The target was a colicin D immunity protein domain-containing protein from Sphingobacterium.

Target sequence: MVDLKKVQEDYLLLLQLVQSEMAMNTSVESLFNYLKSKEGHFTHFDQNFNSKDLLEFIRTVNRYADEFLFSDQNNAQIRKLMNSIYENLG

Starting antibody Fv, numbered sequentially along each chain: VH: EVQLVESGGGLVKPGGSLKLSCAASGFIFGDYIMSWVRQSPEKRLEWVATIDDEDGSTYYPDSVKGRFTISRDNAKNTLYLQMSSLRSDDTAIYYCTRDFYISKAFAYWGQGTILTVSS VL: DIVVTQSPKFMSTSAGDRVSITCKARQDISNSLNWYQQKPGQSPKLLIYRASTRRTGVPDRFTGSGSGTDFTLTISSVQSEDVADYFCQQSYSYPFTFGAGTKLELK

Predicted structure:
């Protein structure tokens, strides 16, 4: 059973943390823009919801994150949120 | 931790066949692009095959196209390279890599397995 | 195929020196140029990708620069552990291709 409220909460916090990382590392902007492109899908779980599409999206985010350096302050939480979303959608 | 361990190398005569394996651990295997890169005795590096993560698309340079086939078994966390019609200039150390998604850089490398093609 | 030409082939230097290795692509490859280090008896390892991004754990003395066709790897103060072969590689388009390598030695 997918906990959609948890997924939404984790996604919104992830987006906020990645946005704050852009101030310290502008190369993170491409990751932020990619995350942002799906914001509507995470904020509206209507009858057209498809968790498989969001699972594919978060797999791509995890692969993107493989290449980015996050600050020591946020790195662990960013990784935890990505994994939490992935596990709840899968 | 990401680990890649190649095996299956050996001595083969020209025209022969051999299948290499790469056992992977420490990551969700099916989510990543993976490649084979070889290094000749003269230390020249050559990319030889890539397999995409989800759709299984494969890519090869002309030097091996038609003779080499990259494949993977996500249930066994294993990447393969099937080689046929082997030539002496296929002699090399063969490395398995896990690649970065955006840059396509070869980010993680195994220790390699040695193929020698000789009469 | 996009040929990348790496120079010099050999470099002999003293510890503490600044050294530069160049890589020239036949055509514009934007920032899709990666650098690898291979120490004796080891597998290659990724140092720098997308021309200038250092891999986690790579010391600050390694710097990648350039875009388009001309790229440089600079080691600002060579250490004894930097004795290795260095390779550039374009990942702009298949087939991905490597430079011929640069052997760095200490005097």
């Amino acid at each position: 059973m997918v906990d959609l409220k948890k997924v939404q909460e984790d996604y919104l916090l992830l987006l906020q943390l990645v946005q704050s990382e852009m101030a310290m590392n502008t190369s993170v902007e491409s990751l932020f823009n990619y995350l942002k492109s799906k914001e509507g899908h995470f904020t509206h779980f209507d009858q057209n919801f498809n968790s498989k599409d969001l699972l594919e999206f978060i797999r791509t985010v995890n692969r993107y994150a493989d290449e980015f350096l996050f600050s020591d302050q946020n790195n662990a939480q960013i990784r935890k949120l990505m994994n939490s979303i992935y596990e709840n959608l899968g | 931790e990401v680990q890649l361990v190649e095996s299956g190398g050996g001595l083969v005569k020209p025209g022969g066949s051999l299948k290499l394996s790469c056992a992977a651990s420490g990551f969700i295997f099916g989510d990543y692009i993976m490649s084979w890169v070889r290094q000749s005795p003269e230390k020249r590096l050559e990319w030889v095959a890539t397999i995409d993560d989800e759709d299984g698309s494969t890519y090869y340079p002309d030097s091996v196209k038609g003779r080499f086939t990259i494949s993977r078994d996500n249930a066994k966390n294993t990447l393969y390279l099937q080689m046929s019609s082997l030539r002496s200039d296929d002699t090399a150390i063969y490395y398995c890599t896990r690649d970065f998604y955006i840059s396509k850089a070869f980010a993680y490398w195994g220790q390699g397995t040695i193929l020698t093609v000789s009469s | 195929d996009i040929v990348v030409t790496q120079s010099p082939k050999f470099m002999s230097t003293s510890a503490g020196d600044r050294v530069s290795i160049t890589c020239k692509a036949r055509q514009d490859i934007s920032n899709s140029l990666n650098w690898y280090q291979q120490k004796p008896g080891q597998s290659p390892k990724l140092l720098i990708y997308r021309a200038s991004t250092r891999r986690t754990g790579v010391p600050d003395r390694f710097t990648g620069s350039g875009s388009g066709t001309d790229f440089t790897l600079t080691i600002s103060s060579v250490q004894s552990e930097d004795v290795a072969d260095y390779f550039c590689q374009q990942s702009y388009s298949y087939p991905f291709t490597f430079g011929a390598g640069t052997k760095l030695e200490l005097k």

All structures and effects on binding were computed predictions, not measurements.

When VH S103->N was introduced into CDR-H3 of the starting template, predicted binding declined. Neither antibody could be placed reliably on the target, so contacts offered no explanation. The template was kept.

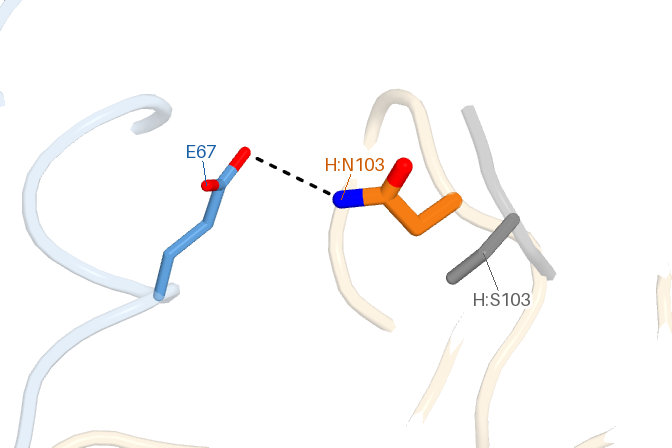
VH S103->N near target E67, with the old binder overlaid on the new pose (old side chain gray, new orange, target blue). Dashes in these pictures mark polar contacts in a single prediction; only those that persist from model to model count as bonds in the text.

Next to the template, the VH G30->D + VH I102->Y variant was predicted to bind worse. The binding mode remained undefined, leaving the effects of these CDR-H1 and CDR-H3 substitutions unexplained. Neither was retained.

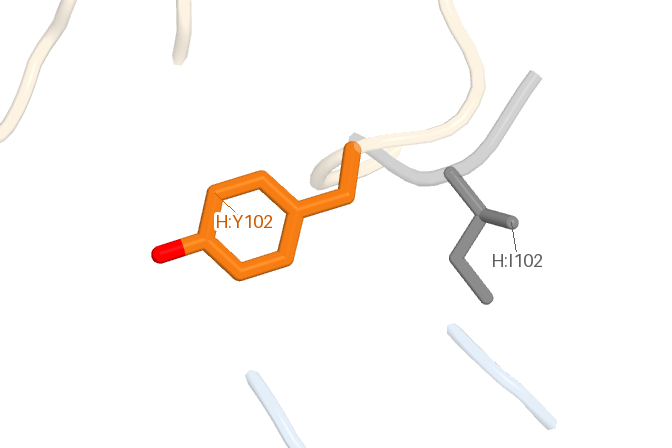
VH I102->Y, with the old binder overlaid on the new pose and no target residue close enough to draw.

For the VH Y32->W variant, predicted affinity rose. A well-defined complex emerged, with VH W32 of CDR-H1 lying against target R63 and D66. The larger indole ring may have supplied enough packing surface to settle the antibody on this helix. This variant became the template.

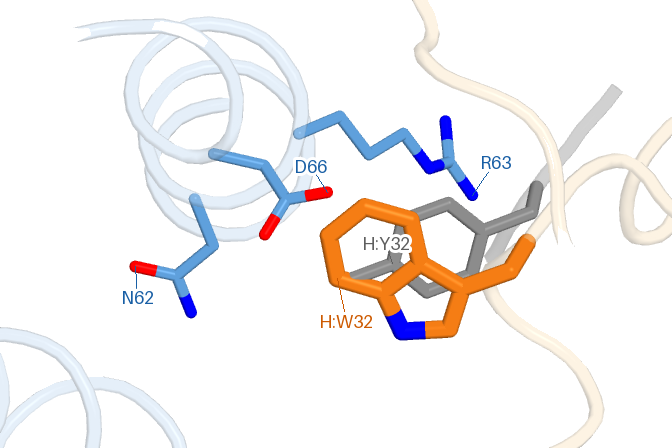
VH Y32->W with target N62, R63 and D66.

The VH F100->H + VL T56->Y change decreased predicted affinity. In the template, VH F100 of CDR-H3 rested on target D66 and E67, and VL T56 of CDR-L2 on target L69. The variant had no reliable placement, and the loss could not be assigned to either substitution. Both were discarded.

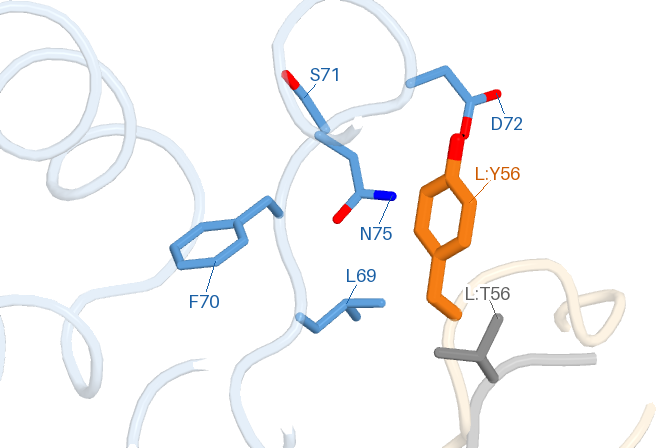
VL T56->Y with target L69, F70, S71, D72 and N75.

When VH I102->D + VL Y92->L was introduced, predicted binding declined sharply and the complex became undefined. VH I102 had packed against target Y64 and E67, with its backbone hydrogen-bonded to E67, whereas VL Y92 of CDR-L3 had made no persistent contact. Replacing a hydrophobic side chain with a carboxylate beside an acidic residue was the likelier cause, although it was not tested alone. The template was unchanged.

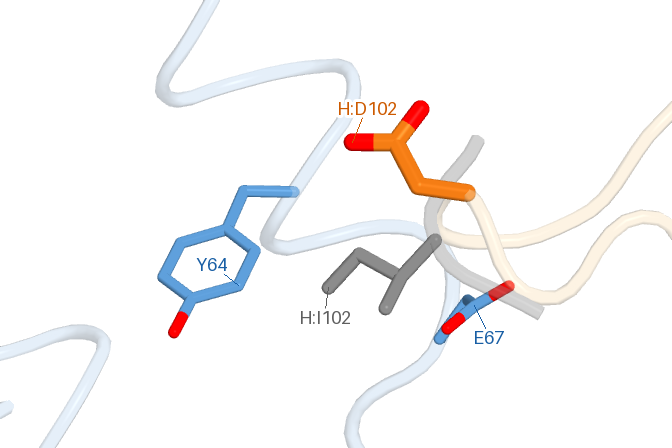
VH I102->D with target Y64 and E67, the variant overlaid on the earlier design's pose.

Compared with the template, the VH I102->Y + VL T56->Y variant was predicted to bind better. VH Y102 kept the isoleucine's contacts and added packing against target R63. VL Y56 stayed on target L69 and reached N75, while VL Y49 gained packing against target E67. The larger rings plausibly covered more of both helix and loop. Each substitution had earlier been part of an unfavorable pair, suggesting that its effect depended on the surrounding sequence. Both were carried forward.

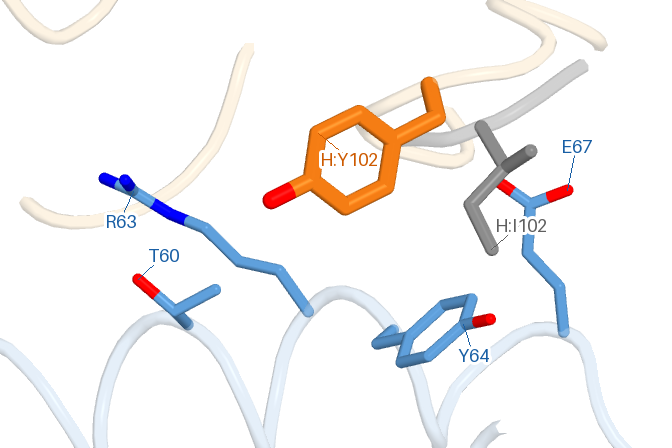
VH I102->Y with target T60, R63, Y64 and E67.

For the VL Y49->H variant, predicted affinity rose. Tyrosine and histidine at this framework position each packed against target E67 and hydrogen-bonded to its backbone, so the contacts did not account for the gain. The variant became the template.

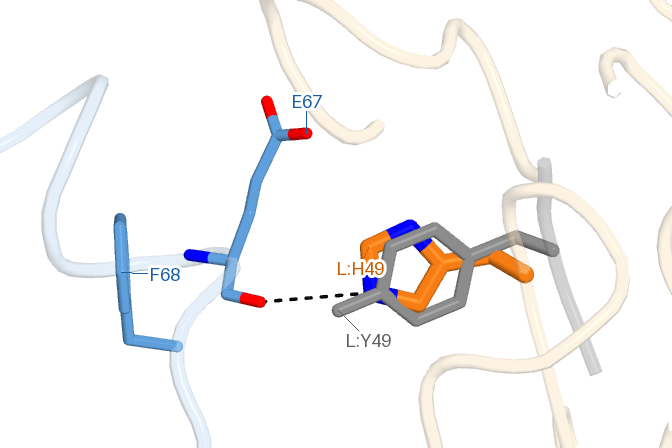
VL Y49->H with target E67 and F68.

The VH I28->F + VH F100->H change increased predicted affinity. In CDR-H1, VH F28 extended the isoleucine's packing on target Y86 to E87. VH H100 remained against target D66 and E67 and added a hydrogen bond to D66, which phenylalanine's ring could not provide. A compact polar ring may suit this acidic patch, but histidine had also appeared in an unfavorable pair, and the gain could not be divided between the substitutions. Both entered the template.

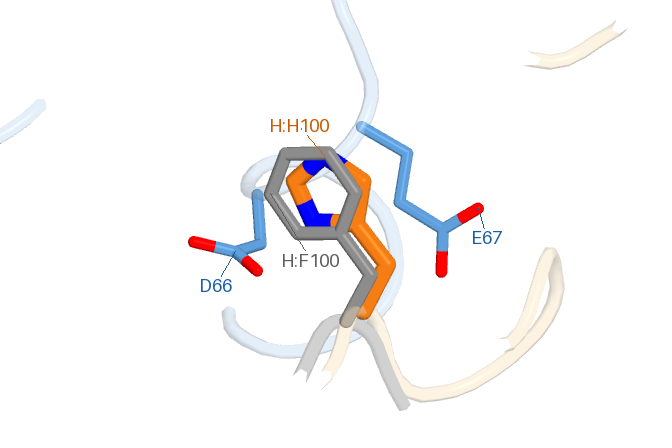
VH F100->H with target D66 and E67.

When VH D31->S + VH S103->F was introduced, predicted binding fell steeply and no dependable binding mode remained. VH D31 of CDR-H1 had packed and formed a salt bridge with target R59, and had hydrogen-bonded to target Y86 and, through its own backbone, to R63. The backbone of VH S103 had bonded to target E67. Loss of the charge, crowding by phenylalanine, or both could have been responsible. The template was kept.

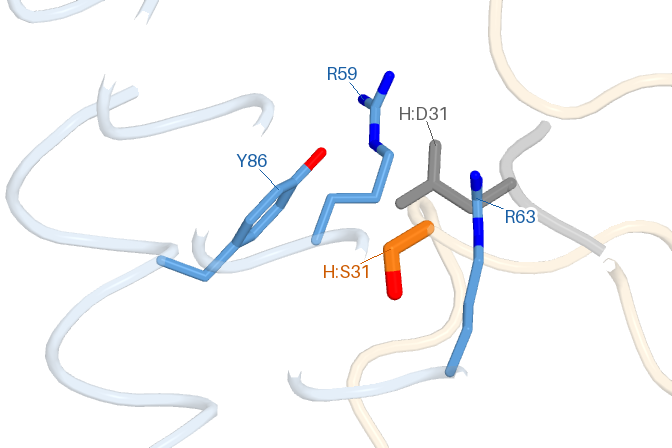
VH D31->S with target R59, R63 and Y86.

Next to the template, the VH G30->D + VL R55->Q variant was predicted to bind better. VH position 30 made no lasting target contact before or after, and VL position 55 of CDR-L2 only grazed target L69 in either form. Elsewhere, VH F28 gained packing against target N83. The substitutions' own contacts did not explain the improvement, which may have been indirect. Both were carried forward.

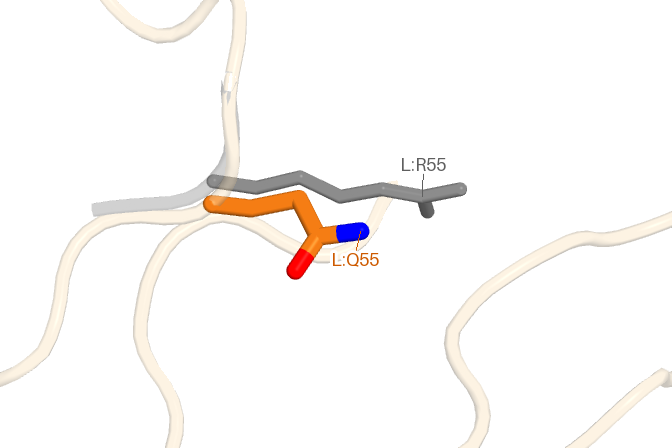
VL R55->Q, with no target residue close enough to draw.

For the VH H100->R variant, predicted affinity fell sharply. Arginine still packed against target D66 and E67, and it formed a salt bridge with D66 and a hydrogen bond to that residue's backbone. However, the neighboring VH Y101 lost its backbone hydrogen bond to target E67. The longer side chain may have disturbed the seating of CDR-H3, outweighing the charge pairing. Histidine was retained.

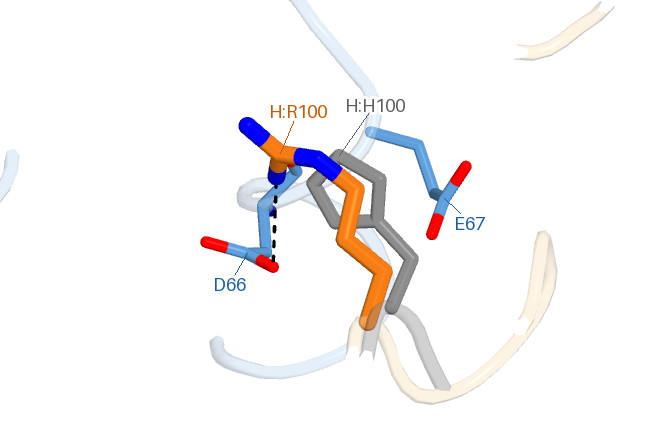
VH H100->R with target D66 and E67.

The VL Y56->E change greatly decreased predicted affinity. In the template, the tyrosine lay across target L69, D72 and N75 and hydrogen-bonded to D72. Glutamate kept the L69 packing, hydrogen-bonded to N75 and formed a salt bridge with target R79, but gave up D72. VL R54 also lost its packing on target L69, and VH F28 that on target N83 and E87. The new charge pair apparently could not replace a broad ring beside an acidic loop residue. Tyrosine was retained.

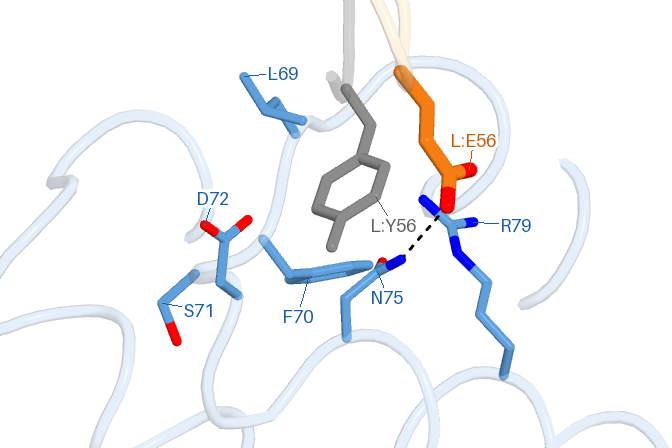
VL Y56->E with target L69, F70, S71, D72, N75 and R79.

When VL R50->D + VL R54->Y was introduced into CDR-L2, predicted binding declined. VL R50 had formed a salt bridge with target E67 and a hydrogen bond to its backbone, whereas aspartate placed a like charge beside it. VL Y54 only brushed target L69, against which the arginine had packed, and VH H100 lost its hydrogen bond to target D66. Repulsion and poorer packing may both have contributed. The template was unchanged.

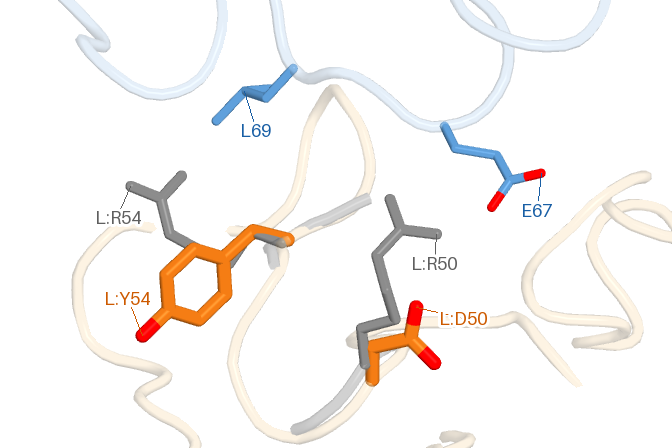
VL R50->D + VL R54->Y with target E67 and L69.

Relative to the template, the VH D31->H + VH D53->Y variant was predicted to bind far worse. VH H31 packed against target R59 and Y86 and hydrogen-bonded to N62, but lacked the salt bridge to R59. In CDR-H2, VH Y53 replaced a salt bridge to target R63 with packing and a hydrogen bond, while VH Y102 lost its packing on R63. These arginines appeared to favor acidic partners over rings at these positions, although the substitutions were not separated. Neither was kept.

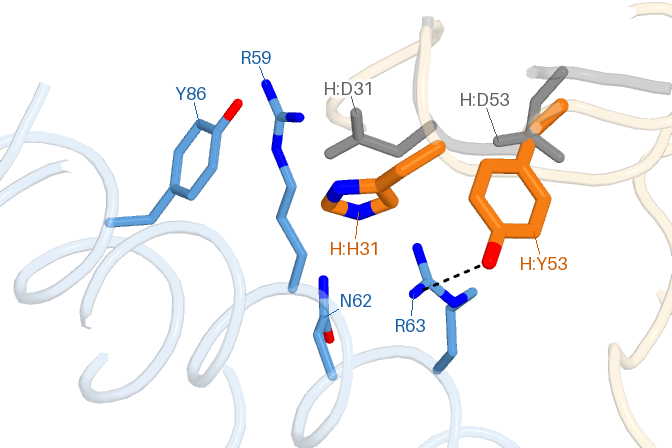
VH D31->H + VH D53->Y with target R59, N62, R63 and Y86.

For the VL Q55->K + VL Y56->F variant, predicted affinity dropped steeply and the antibody could no longer be placed with confidence. Phenylalanine lacked the hydroxyl with which VL Y56 could bond to target D72. Since VL Q55 had only skimmed target L69, that loss was a plausible cause, but an effect of the added positive charge could not be excluded. The template was retained.

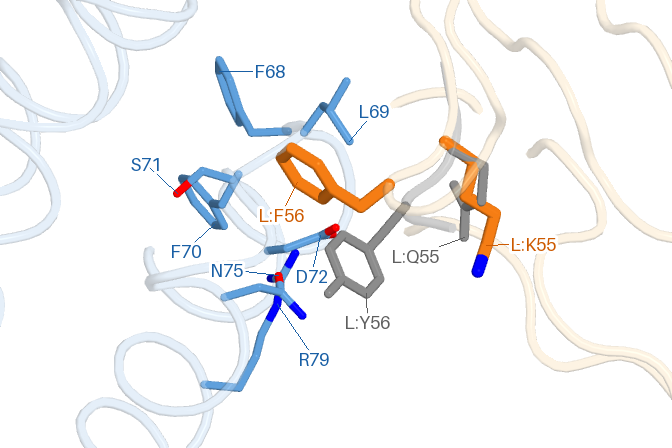
VL Q55->K + VL Y56->F with target F68, L69, F70, S71, D72, N75 and R79, the variant overlaid on the earlier design's pose.

The VH H100->Y + VH Y102->L change greatly decreased predicted affinity and left the complex undefined. Tyrosine may have been too large for the histidine's place against target D66 and E67, while leucine offered less surface than the ring that had covered target R63, Y64 and E67. Their separate effects were unresolved, and both were discarded.

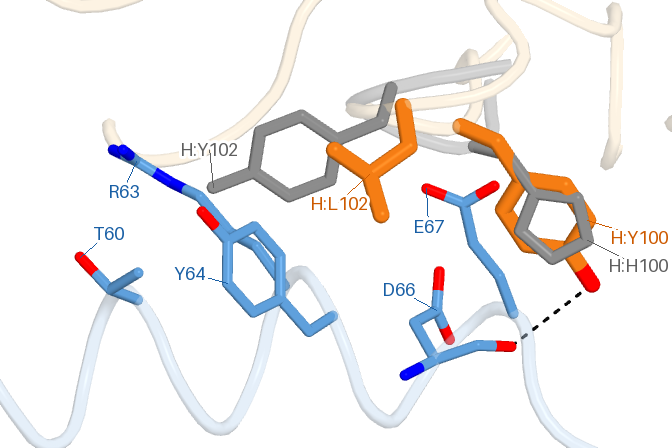
VH H100->Y + VH Y102->L with target T60, R63, Y64, D66 and E67.

The best design overall was therefore the template established by VH G30->D + VL R55->Q. It also carried VH I28->F + VH Y32->W + VH F100->H + VH I102->Y + VL Y49->H + VL T56->Y. It had a confidently modelled interface and was predicted to bind far better than the starting antibody.

Final sequence: VH: EVQLVESGGGLVKPGGSLKLSCAASGFFFDDWIMSWVRQSPEKRLEWVATIDDEDGSTYYPDSVKGRFTISRDNAKNTLYLQMSSLRSDDTAIYYCTRDHYYSKAFAYWGQGTILTVSS VL: DIVVTQSPKFMSTSAGDRVSITCKARQDISNSLNWYQQKPGQSPKLLIHRASTRQYGVPDRFTGSGSGTDFTLTISSVQSEDVADYFCQQSYSYPFTFGAGTKLELK

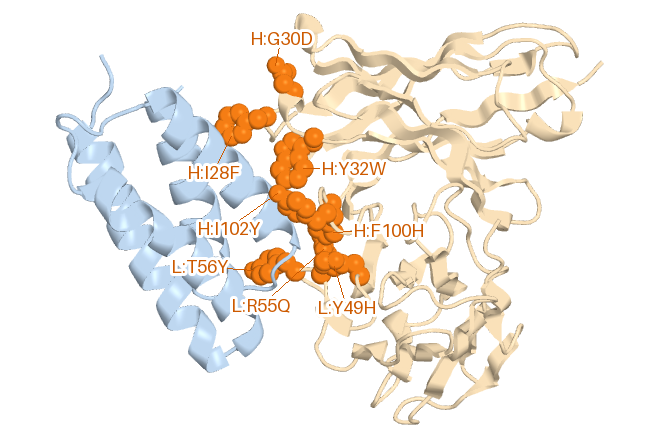
The final complex, with the target pale blue, the binder pale orange and side chains differing from the start as orange spheres.

Overall, the predictions favored a binder matching the charges along the target's R59 to E67 helical stretch. Acidic VH D31 and VH D53 paired with target R59 and R63, and basic VH R98 and VL R50 with target D66 and E67. The backbone of VH Y101, Y102 and S103 also hydrogen-bonded to target E67, with compact histidines at VH 100 and VL 49 packed against it.

Around this core, the predictions favored aromatic side chains: VH W32 on target N62, R63 and D66, VH Y101 on R63, VH Y102 on R63, Y64 and E67, and VH F28 on N83, Y86 and E87. Target L69 was covered by VL R54 and by VL Y56, which also reached D72 and N75 and offered a hydrogen bond to D72. Only VH W32 and VL H49 were shown to be improvements on their own.

The predictions disfavored variants that removed the aspartates facing the target's arginines, put acidic residues beside target E67 or D72, enlarged VH H100, or lost the hydroxyl of VL Y56, though most of this evidence came from paired substitutions. New salt bridges at VH 100 and VL 56 did not compensate for the packing or backbone hydrogen bonding lost with them.